Side-chain changes in a nanobody against a Methylobacterium helix-turn-helix regulator

The binder covers a surface of a Methylobacterium helix-turn-helix transcriptional regulator formed mainly by two helical stretches and nearby loops, where charged side chains lie alongside leucines and a proline. The binder is a 112-residue nanobody. All structures and binding outcomes here are predictions, with no measurements behind them.

Target sequence: MHTNFMEARYTACEYVAMPQVSLPADRKEEIASRVRVLRKAYFETQVAAAGRCQVSTNTWNHYEKGRSPPSDPVMMKLKVLHGITRDWIMDGSLYGMPPDTQERLLKTPDPGTRSNRRRDAEKTSA

Starting binder sequence: EVQLVESGGGLVQAGGSLRLSCVASGIDVGSNILAWYRQPPGNERDWVATIKGTKLKYADSVKGRFTVSRDNAKNTLYLQMNSLEPEDTATYYCWDHLKMIWGQGTLVTVSS

A model of the two together, with the target as the first chain:
């Protein structure tokens, strides 16, 4: 049964008049959150993730802050290394990911950005 | 506009029980992958449980004591917590894996 079209948002039907000029701010944050999750799950540090994906740590941090989505070459490396799919990074679809990859990503909390972690720590300590 | 709103937290004695609720809007609790996390004071958020379709998974520390369920008519996710221990003290968060969004959290304090 093929249900990923209904879950994959708009990919199969992008010719309809959807806003394509820029990503909404919440979609950019969703993508950034998934990049932080996969980094925590498989690499632990931004330095390690950037190294394995052959980008600078600064470029990787831009992905995690939602300034740009990962490039196509970076997403290809993530798929080869760990089975993390482009559709999951961009849209959150689990279709096509190995079961072990799905489980690991689903158990890993978004660590947040440095600013968000500081804000959350202040709430907990108060 | 997606929202998750947790409630049901409070102060409870060790050995007691609480049921937490997470009321969702803008997403469908019945079809989405949802989870409970908790953040003990001064610590990082820890995974508690995930519901995906009919499949439930629990962290080892809560197996046998906590149960996740949902009510699709109320678009609500539940966490039944029994045999509570002081180590269960934390702010509990509902999480939606599709939208990558947290609720605001509900505090559970378990006194000895």
């Amino acid at each position: 049964m093929h249900t990923n079209f209904m879950e994959a948002r708009y990919t199969a039907c992008e010719y309809v008049a959807m806003p394509q000029v820029s990503l909404p701010a919440d979609r950019k944050e969703e993508i950034a959150s998934r990049v932080r999750v996969l980094r925590k799950a498989y690499f632990e540090t931004q330095v390690a993730a950037a190294g394995r994906c052959q980008v600078s740590t600064n470029t990787w941090n831009h992905y995690e802050k939602g300034r740009s989505p990962p490039s196509d070459p970076v997403m290809m490396k993530l798929k080869v290394l760990h089975g993390i799919t482009r559709d999951w990074i961009m849209d959150g679809s689990l279709y096509g990911m190995p079961p072990d990859t799905q489980e690991r990503l689903l158990k890993t909390p978004d660590p947040g950005t440095r600013s968000n972690r500081r804000r959350d720590a202040e709430k907990t300590s108060a | 506009e997606v929202q998750l709103v947790e409630s049901g937290g409070g102060l409870v004695q060790a050995g007691g029980s609480l049921r937490l609720s997470c009321v969702a809007s803008g997403i469908d609790v019945g079809s989405n992958i949802l989870a409970w996390y908790r953040q003990p004071p001064g610590n990082e958020r820890d995974w508690v449980a995930t519901i995906k379709g009919t499949k439930l998974k629990y962290a080892d520390s809560v197996k046998g004591r906590f149960t996740v369920s949902r009510d699709n008519a109320k678009n609500t996710l539940y966490l039944q917590m029994n045999s509570l221990e002081p180590e269960d003290t934390a702010t509990y968060y509902c999480w939606d894996h599709l939208k990558m969004i947290w609720g605001q959290g509900t505090l559970v304090t378990v006194s000895s």

Numbering runs sequentially along each chain and follows no antibody scheme. At the start, the binder's CDR3 loop meets target Glu30, Ser33, Arg34, Leu106 and Asp110, while CDR2 reaches target Leu94, Gln102 and Glu103. CDR1 and the framework add further contacts. Each variant changes the running best, initially the starting design.

L98N/K99R changes two CDR3 residues: Leu98, whose backbone hydrogen-bonds to target Arg34, and Lys99, which forms a salt bridge with target Glu30. This form of the binder is predicted to grip the target much more tightly and becomes the running best. Asn98 only grazes target Glu30 and Arg34, while Arg99 pairs with both Asp26 and Glu30. Arginine's broad charged group suits neighboring acids, but this variant cannot separate the effects of the two changes.

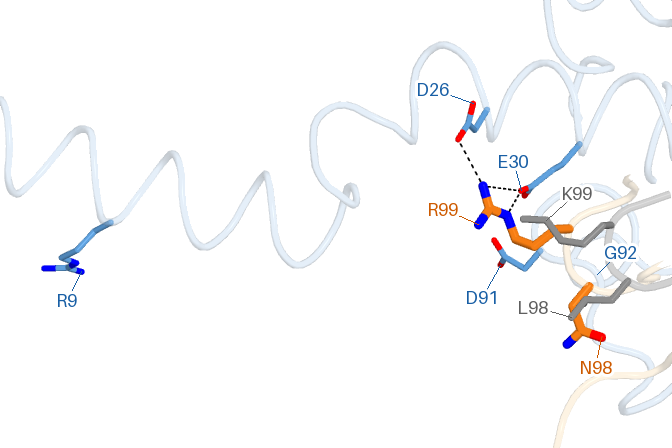
L98N/K99R near target Asp26, Glu30 and Asp91, with old side chains gray, new ones orange and target residues blue. Here and below, any dashes link polar atoms that lie close in one sampled model; the text follows the consensus of the predictions, so the two can differ.

R99A removes the side chain that bridges target Asp26 and Glu30. The change is expected to make the nanobody a far looser binder than the running best. No reliable bound arrangement emerges, so the loss of charge pairing is a plausible cause but only an inference.

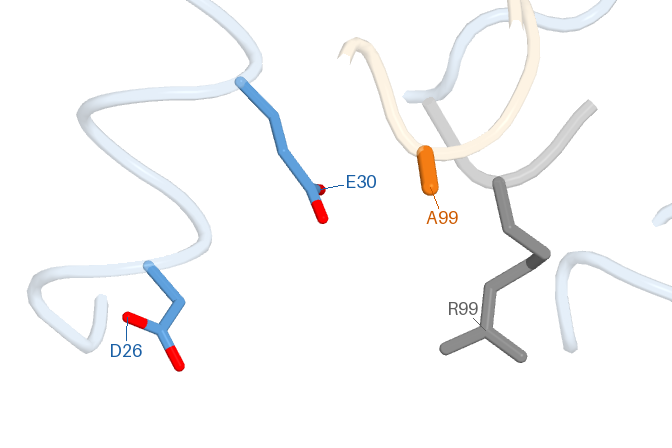
R99A with target Asp26 and Glu30.

H97Y replaces a CDR3 histidine that rests against target Leu106 and hydrogen-bonds to its backbone. In the prediction, it appears strongly detrimental to binding. The binder cannot be placed with confidence. This site may depend on histidine's particular shape and polarity, which the larger tyrosine does not reproduce.

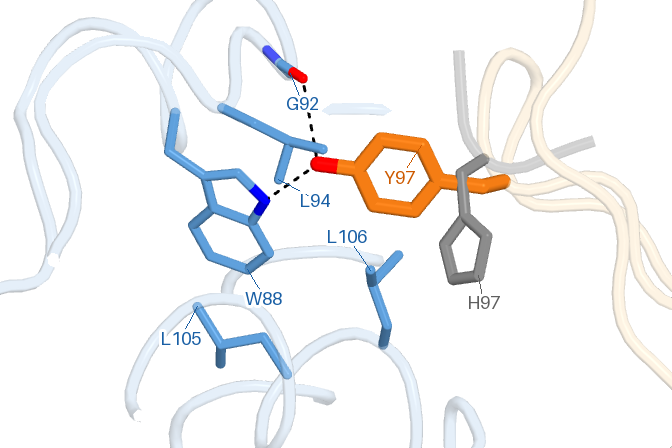
H97Y with target Trp88, Leu94 and Leu106.

K57D reverses the charge of a CDR2 lysine paired with target Glu103. Judged against the running best, the variant's modelled hold is firmer, and the change is carried forward. Asp57 forms a salt bridge with target Lys107, although it sits near the like charge of Glu103. Replacing a positive charge with a negative one near Lys107 probably outweighs that repulsion.

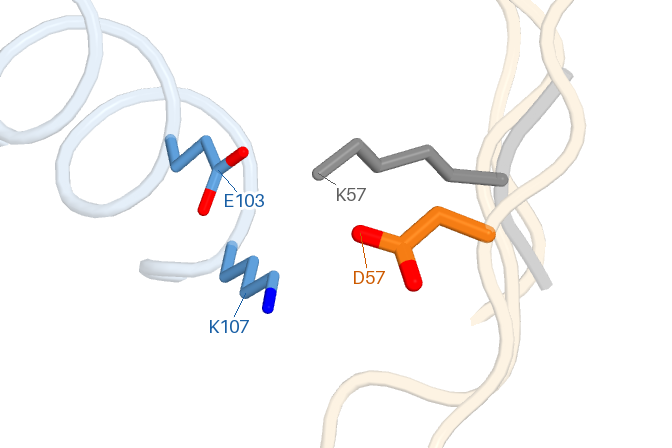
K57D with target Glu103 and Lys107.

N98Y puts an aromatic ring in place of the asparagine that skims target Glu30 and Arg34. The predicted outcome is a large loss of affinity. The backbone of Tyr98 hydrogen-bonds to Arg34, the binder shifts on the target, and binder His97 comes against target Trp88. The shift suggests that the loop cannot accommodate the ring in its previous arrangement.

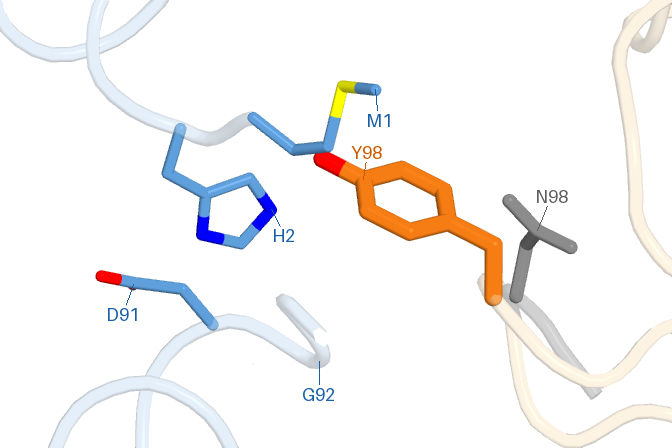
N98Y with target Met1, His2, Asp91 and Gly92.

T50Y enlarges a CDR2 threonine that scarcely reaches target Leu106. This form is computed to grip the target more tightly and becomes the running best. Tyr50 lies against target Leu106 and Lys107 and hydrogen-bonds to Glu103, while binder Trp102 gains contact with target Asp110. The larger side chain likely fills space over Leu106 that threonine leaves open.

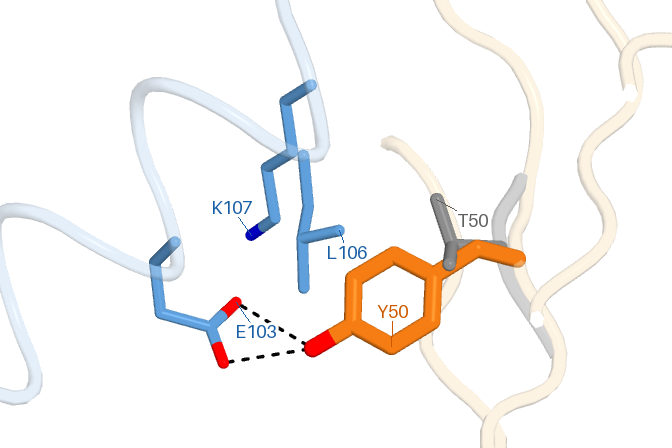
T50Y with target Glu103, Leu106 and Lys107.

H97M/N98K replaces the histidine lying on target Leu106 and the asparagine at the edge of target Glu30 and Arg34. The pair is predicted to make the nanobody a much looser binder. Met97 touches target Leu94 and Leu106, and Lys98 makes only glancing contacts. Binder Ile33 gains a contact, but Tyr50, Trp95 and Met100 lose theirs with target Glu103, Asp110 and Glu30, respectively. The disturbance seems to spread across the interface, and either change could be responsible.

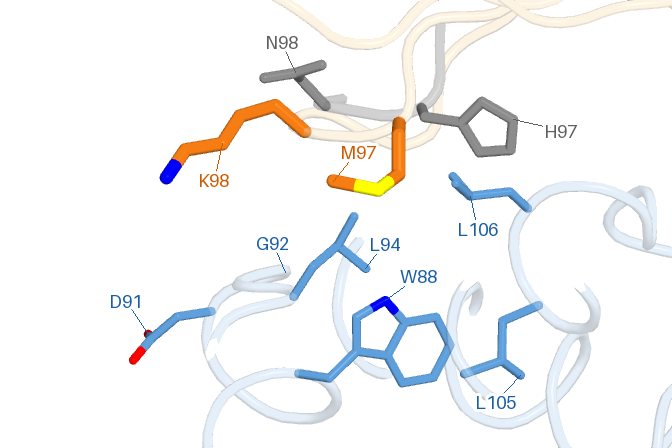
H97M/N98K with target Asp91, Leu94 and Leu106.

R99Y exchanges the arginine paired with target Asp26 and Glu30 for an uncharged ring. As modelled, it appears detrimental to binding. Tyr99 merely brushes Glu30 and both salt bridges disappear, suggesting that bulk cannot substitute for positive charge here.

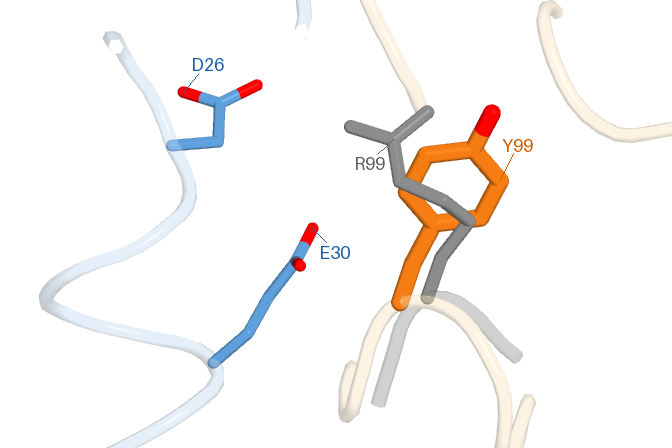
R99Y with target Asp26 and Glu30.

W95Y/M100Y alters CDR3 at Trp95, which contacts target Asp110, and Met100, which lies across target Glu30, Ser33 and Arg34. Compared with the running best, the variant's predicted hold is far looser. The complex is too uncertain for contacts to be read. Tyrosine is smaller than tryptophan and stiffer than methionine, and either difference could spoil the fit.

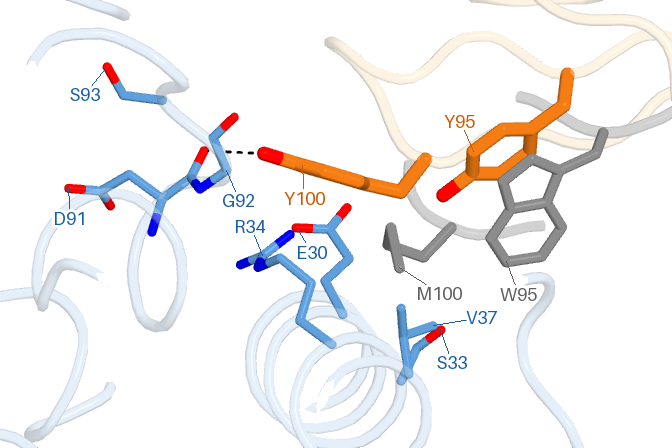
W95Y/M100Y with target Glu30, Ser33, Arg34 and Val37.

N98L/M100E restores leucine at the lightly contacting position 98 and puts an acid where Met100 meets target Glu30, Ser33 and Arg34. The computed result is a large drop in affinity. No dependable placement of the binder is found. Glu100 may be repelled by target Glu30, although the loss of Asn98 could also matter.

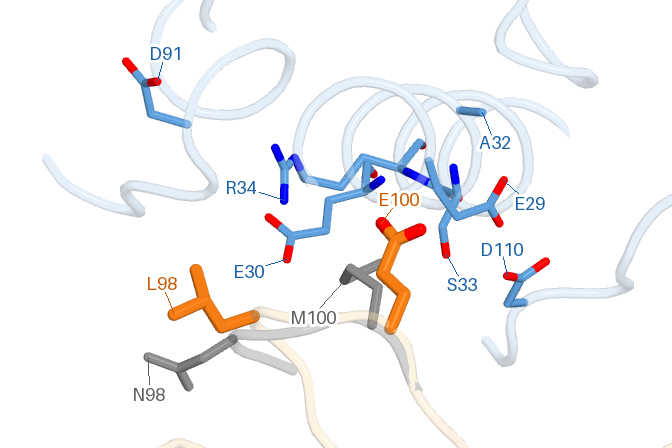
N98L/M100E laid onto the earlier design's pose, with target Glu30, Ser33 and Arg34.

R99A/M100W removes the arginine that bridges target Asp26 and Glu30 and enlarges the methionine on the same target helix. This form is predicted to grip the target less tightly. Trp100 keeps the methionine's contacts and adds a hydrogen bond to target Ser33, but Ala99 hardly reaches Glu30. Binder His97 gains a bond to the backbone of target Gly92, while binder Tyr37, Tyr50 and Trp95 lose contacts. The missing charge is a likely contributor, and tryptophan's own effect remains unresolved.

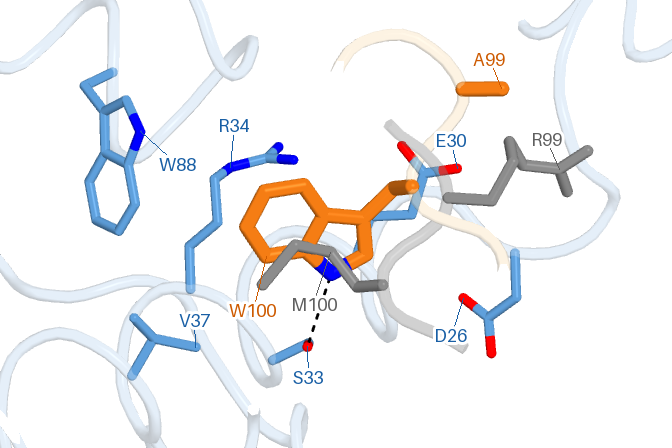
R99A/M100W with target Asp26, Glu30, Ser33 and Arg34.

W95H shrinks the ring that rests on target Asp110. Relative to the running best, it is expected to yield a looser binder. His95 has no persistent target contact. Binder Ile33 gains target Leu94, but binder Tyr37, Tyr50 and Trp102 lose interactions with target Thr108, Glu103 and Asp110, respectively. Tryptophan's large ring probably both reaches the target loop and helps seat other binder residues.

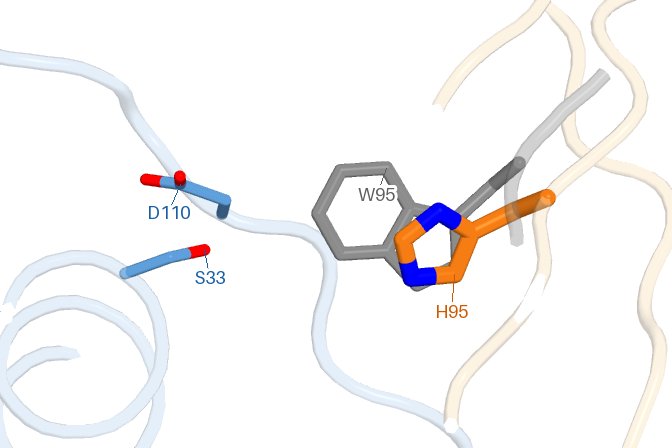
W95H with target Ser33 and Asp110.

K55H replaces a CDR2 lysine that forms a salt bridge with target Glu103. The change appears inconsequential for predicted binding and is not kept. His55 has no stable partner on the target, and binder Tyr50 loses its hydrogen bond to Glu103. Both interactions may be worth little, as is common for polar contacts that compete with water.

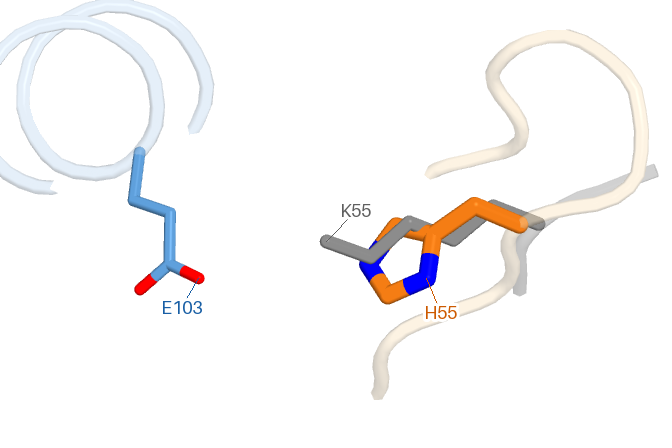
K55H with target Glu103.

D57E lengthens the acid that pairs with target Lys107 and lies near target Glu103. Against the running best, the variant's computed hold is neither firmer nor looser, so Asp57 stays. Glu57 remains near Glu103 but lacks the salt bridge. The position's charge therefore seems to matter more than a specific pairing with Lys107.

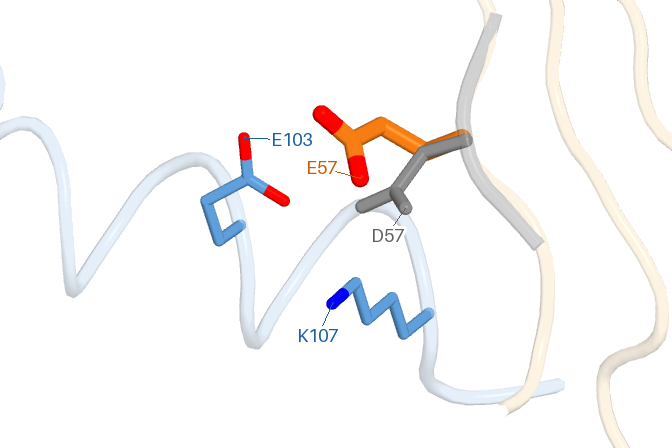
D57E with target Glu103 and Lys107.

K55N substitutes a short, neutral amide for the lysine paired with target Glu103. The predicted outcome is essentially unchanged affinity, and Lys55 is retained. Asn55 makes no lasting contact, and the bond from binder Tyr50 to Glu103 is again lost, supporting the inference that both interactions are dispensable.

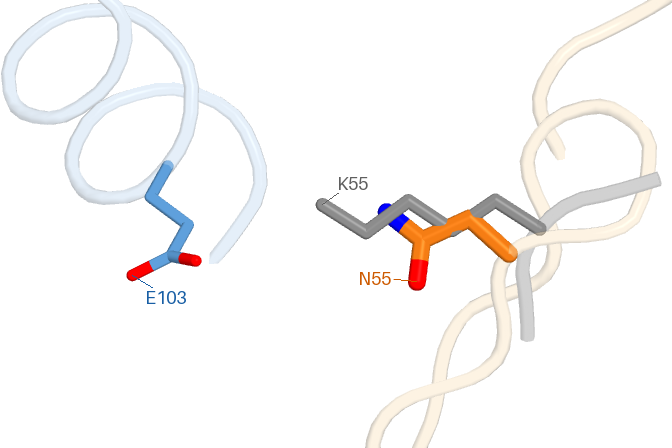
K55N with target Glu103.

R99K returns lysine to the position where arginine engages target Asp26 and Glu30. This form is modelled to grip the target about as tightly, and Arg99 stays. Lys99 pairs with Glu30 alone, which apparently suffices. This points to L98N as the likelier source of the earlier L98N/K99R gain, although the binder has since changed elsewhere.

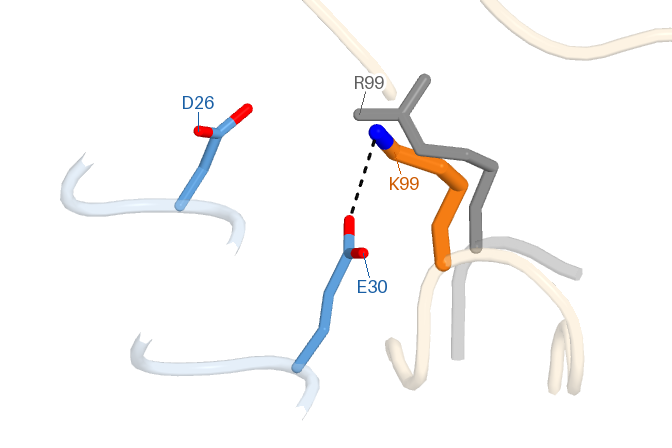
R99K with target Asp26 and Glu30.

N98K, on its own, replaces the asparagine that grazes target Glu30 and Arg34. It is predicted to make the nanobody a far looser binder than the running best. Lys98 touches the same residues just as lightly. Binder Ile33 gains target Leu94, while binder Tyr50 loses its hydrogen bond and Trp95 its contact with target Asp110. The local contacts do not explain so large an effect. Asparagine may support a loop shape that larger side chains disfavor.

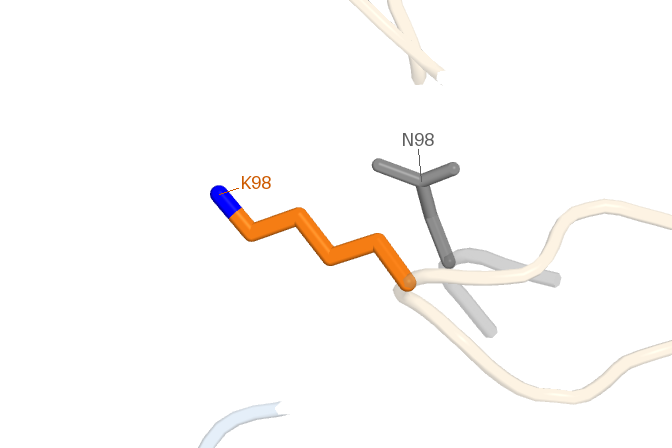
N98K, with no target residue close enough to be drawn.

Y50L replaces the tyrosine that covers target Leu106 and Lys107 and hydrogen-bonds to Glu103. In the model, it appears to make little difference to binding, and Tyr50 is kept. Leu50 contacts only Leu106, and binder Lys52 loses contact with target Leu94. Nonpolar contact with Leu106, which tyrosine and leucine share, is probably what this position contributes.

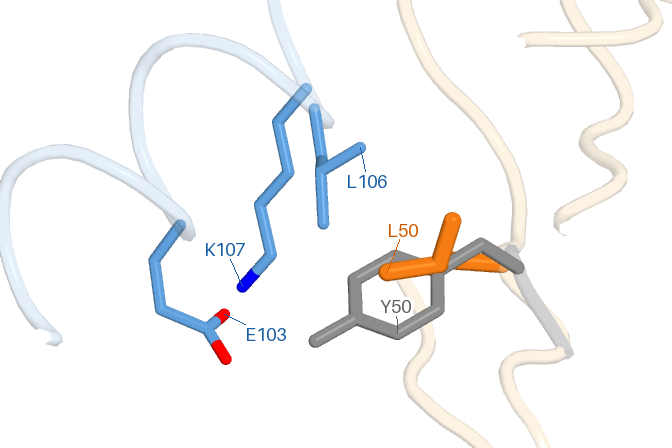
Y50L with target Glu103, Leu106 and Lys107.

H97L puts a branched, nonpolar side chain where histidine meets target Leu106. Judged against the running best, the variant's expected hold is much looser. No trustworthy complex is available to explain the loss. Taken with H97Y, the result suggests that neither aromatic character nor hydrophobicity alone replaces histidine's compact, polar ring.

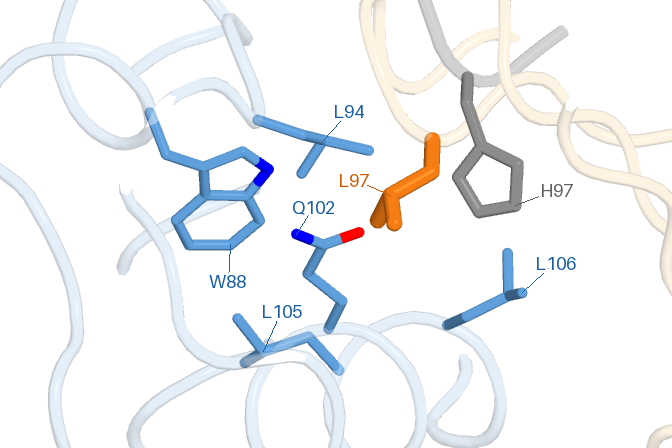
H97L with target Trp88, Leu94, Leu105 and Leu106.

The best design overall carries T50Y/K57D/L98N/K99R. It is predicted to bind far more tightly than the starting design, and its interface is modelled with confidence.

Final binder sequence: EVQLVESGGGLVQAGGSLRLSCVASGIDVGSNILAWYRQPPGNERDWVAYIKGTKLDYADSVKGRFTVSRDNAKNTLYLQMNSLEPEDTATYYCWDHNRMIWGQGTLVTVSS

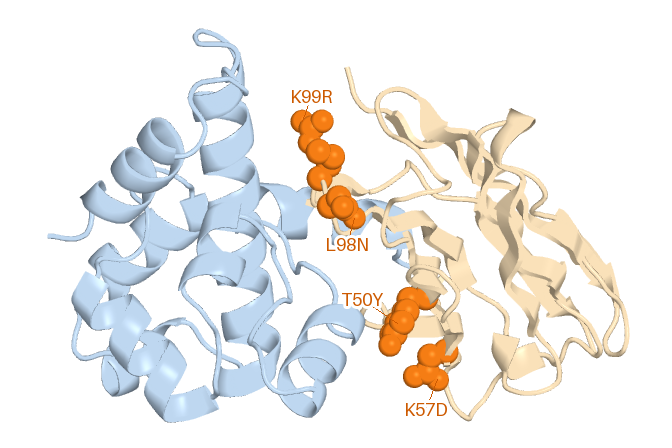
The whole final complex, with the target pale blue, the binder pale orange and side chains that differ from the start as orange spheres.

The predictions favor a binder whose CDR3 carries the interface, with a large ring at Trp95 against target Asp110, histidine at position 97 against target Leu106, asparagine at position 98 despite its sparse contacts, and arginine or lysine at position 99 facing target Glu30. Methionine is the supported choice at position 100, though its replacements occur only alongside other changes. Framework residues Tyr37, Arg45, Trp47 and Trp102 cover the target from Leu106 to Asp110, and binder Glu44 pairs with target Lys40, but their importance is untested.

In CDR2 the predictions allow more freedom, favoring tyrosine or leucine at position 50 over target Leu106 and either acid at position 57, with little preference among lysine, histidine and asparagine at position 55. They argue against removing the positive charge at position 99, shrinking Trp95, replacing His97 with tyrosine or leucine, and putting a long or bulky side chain at position 98.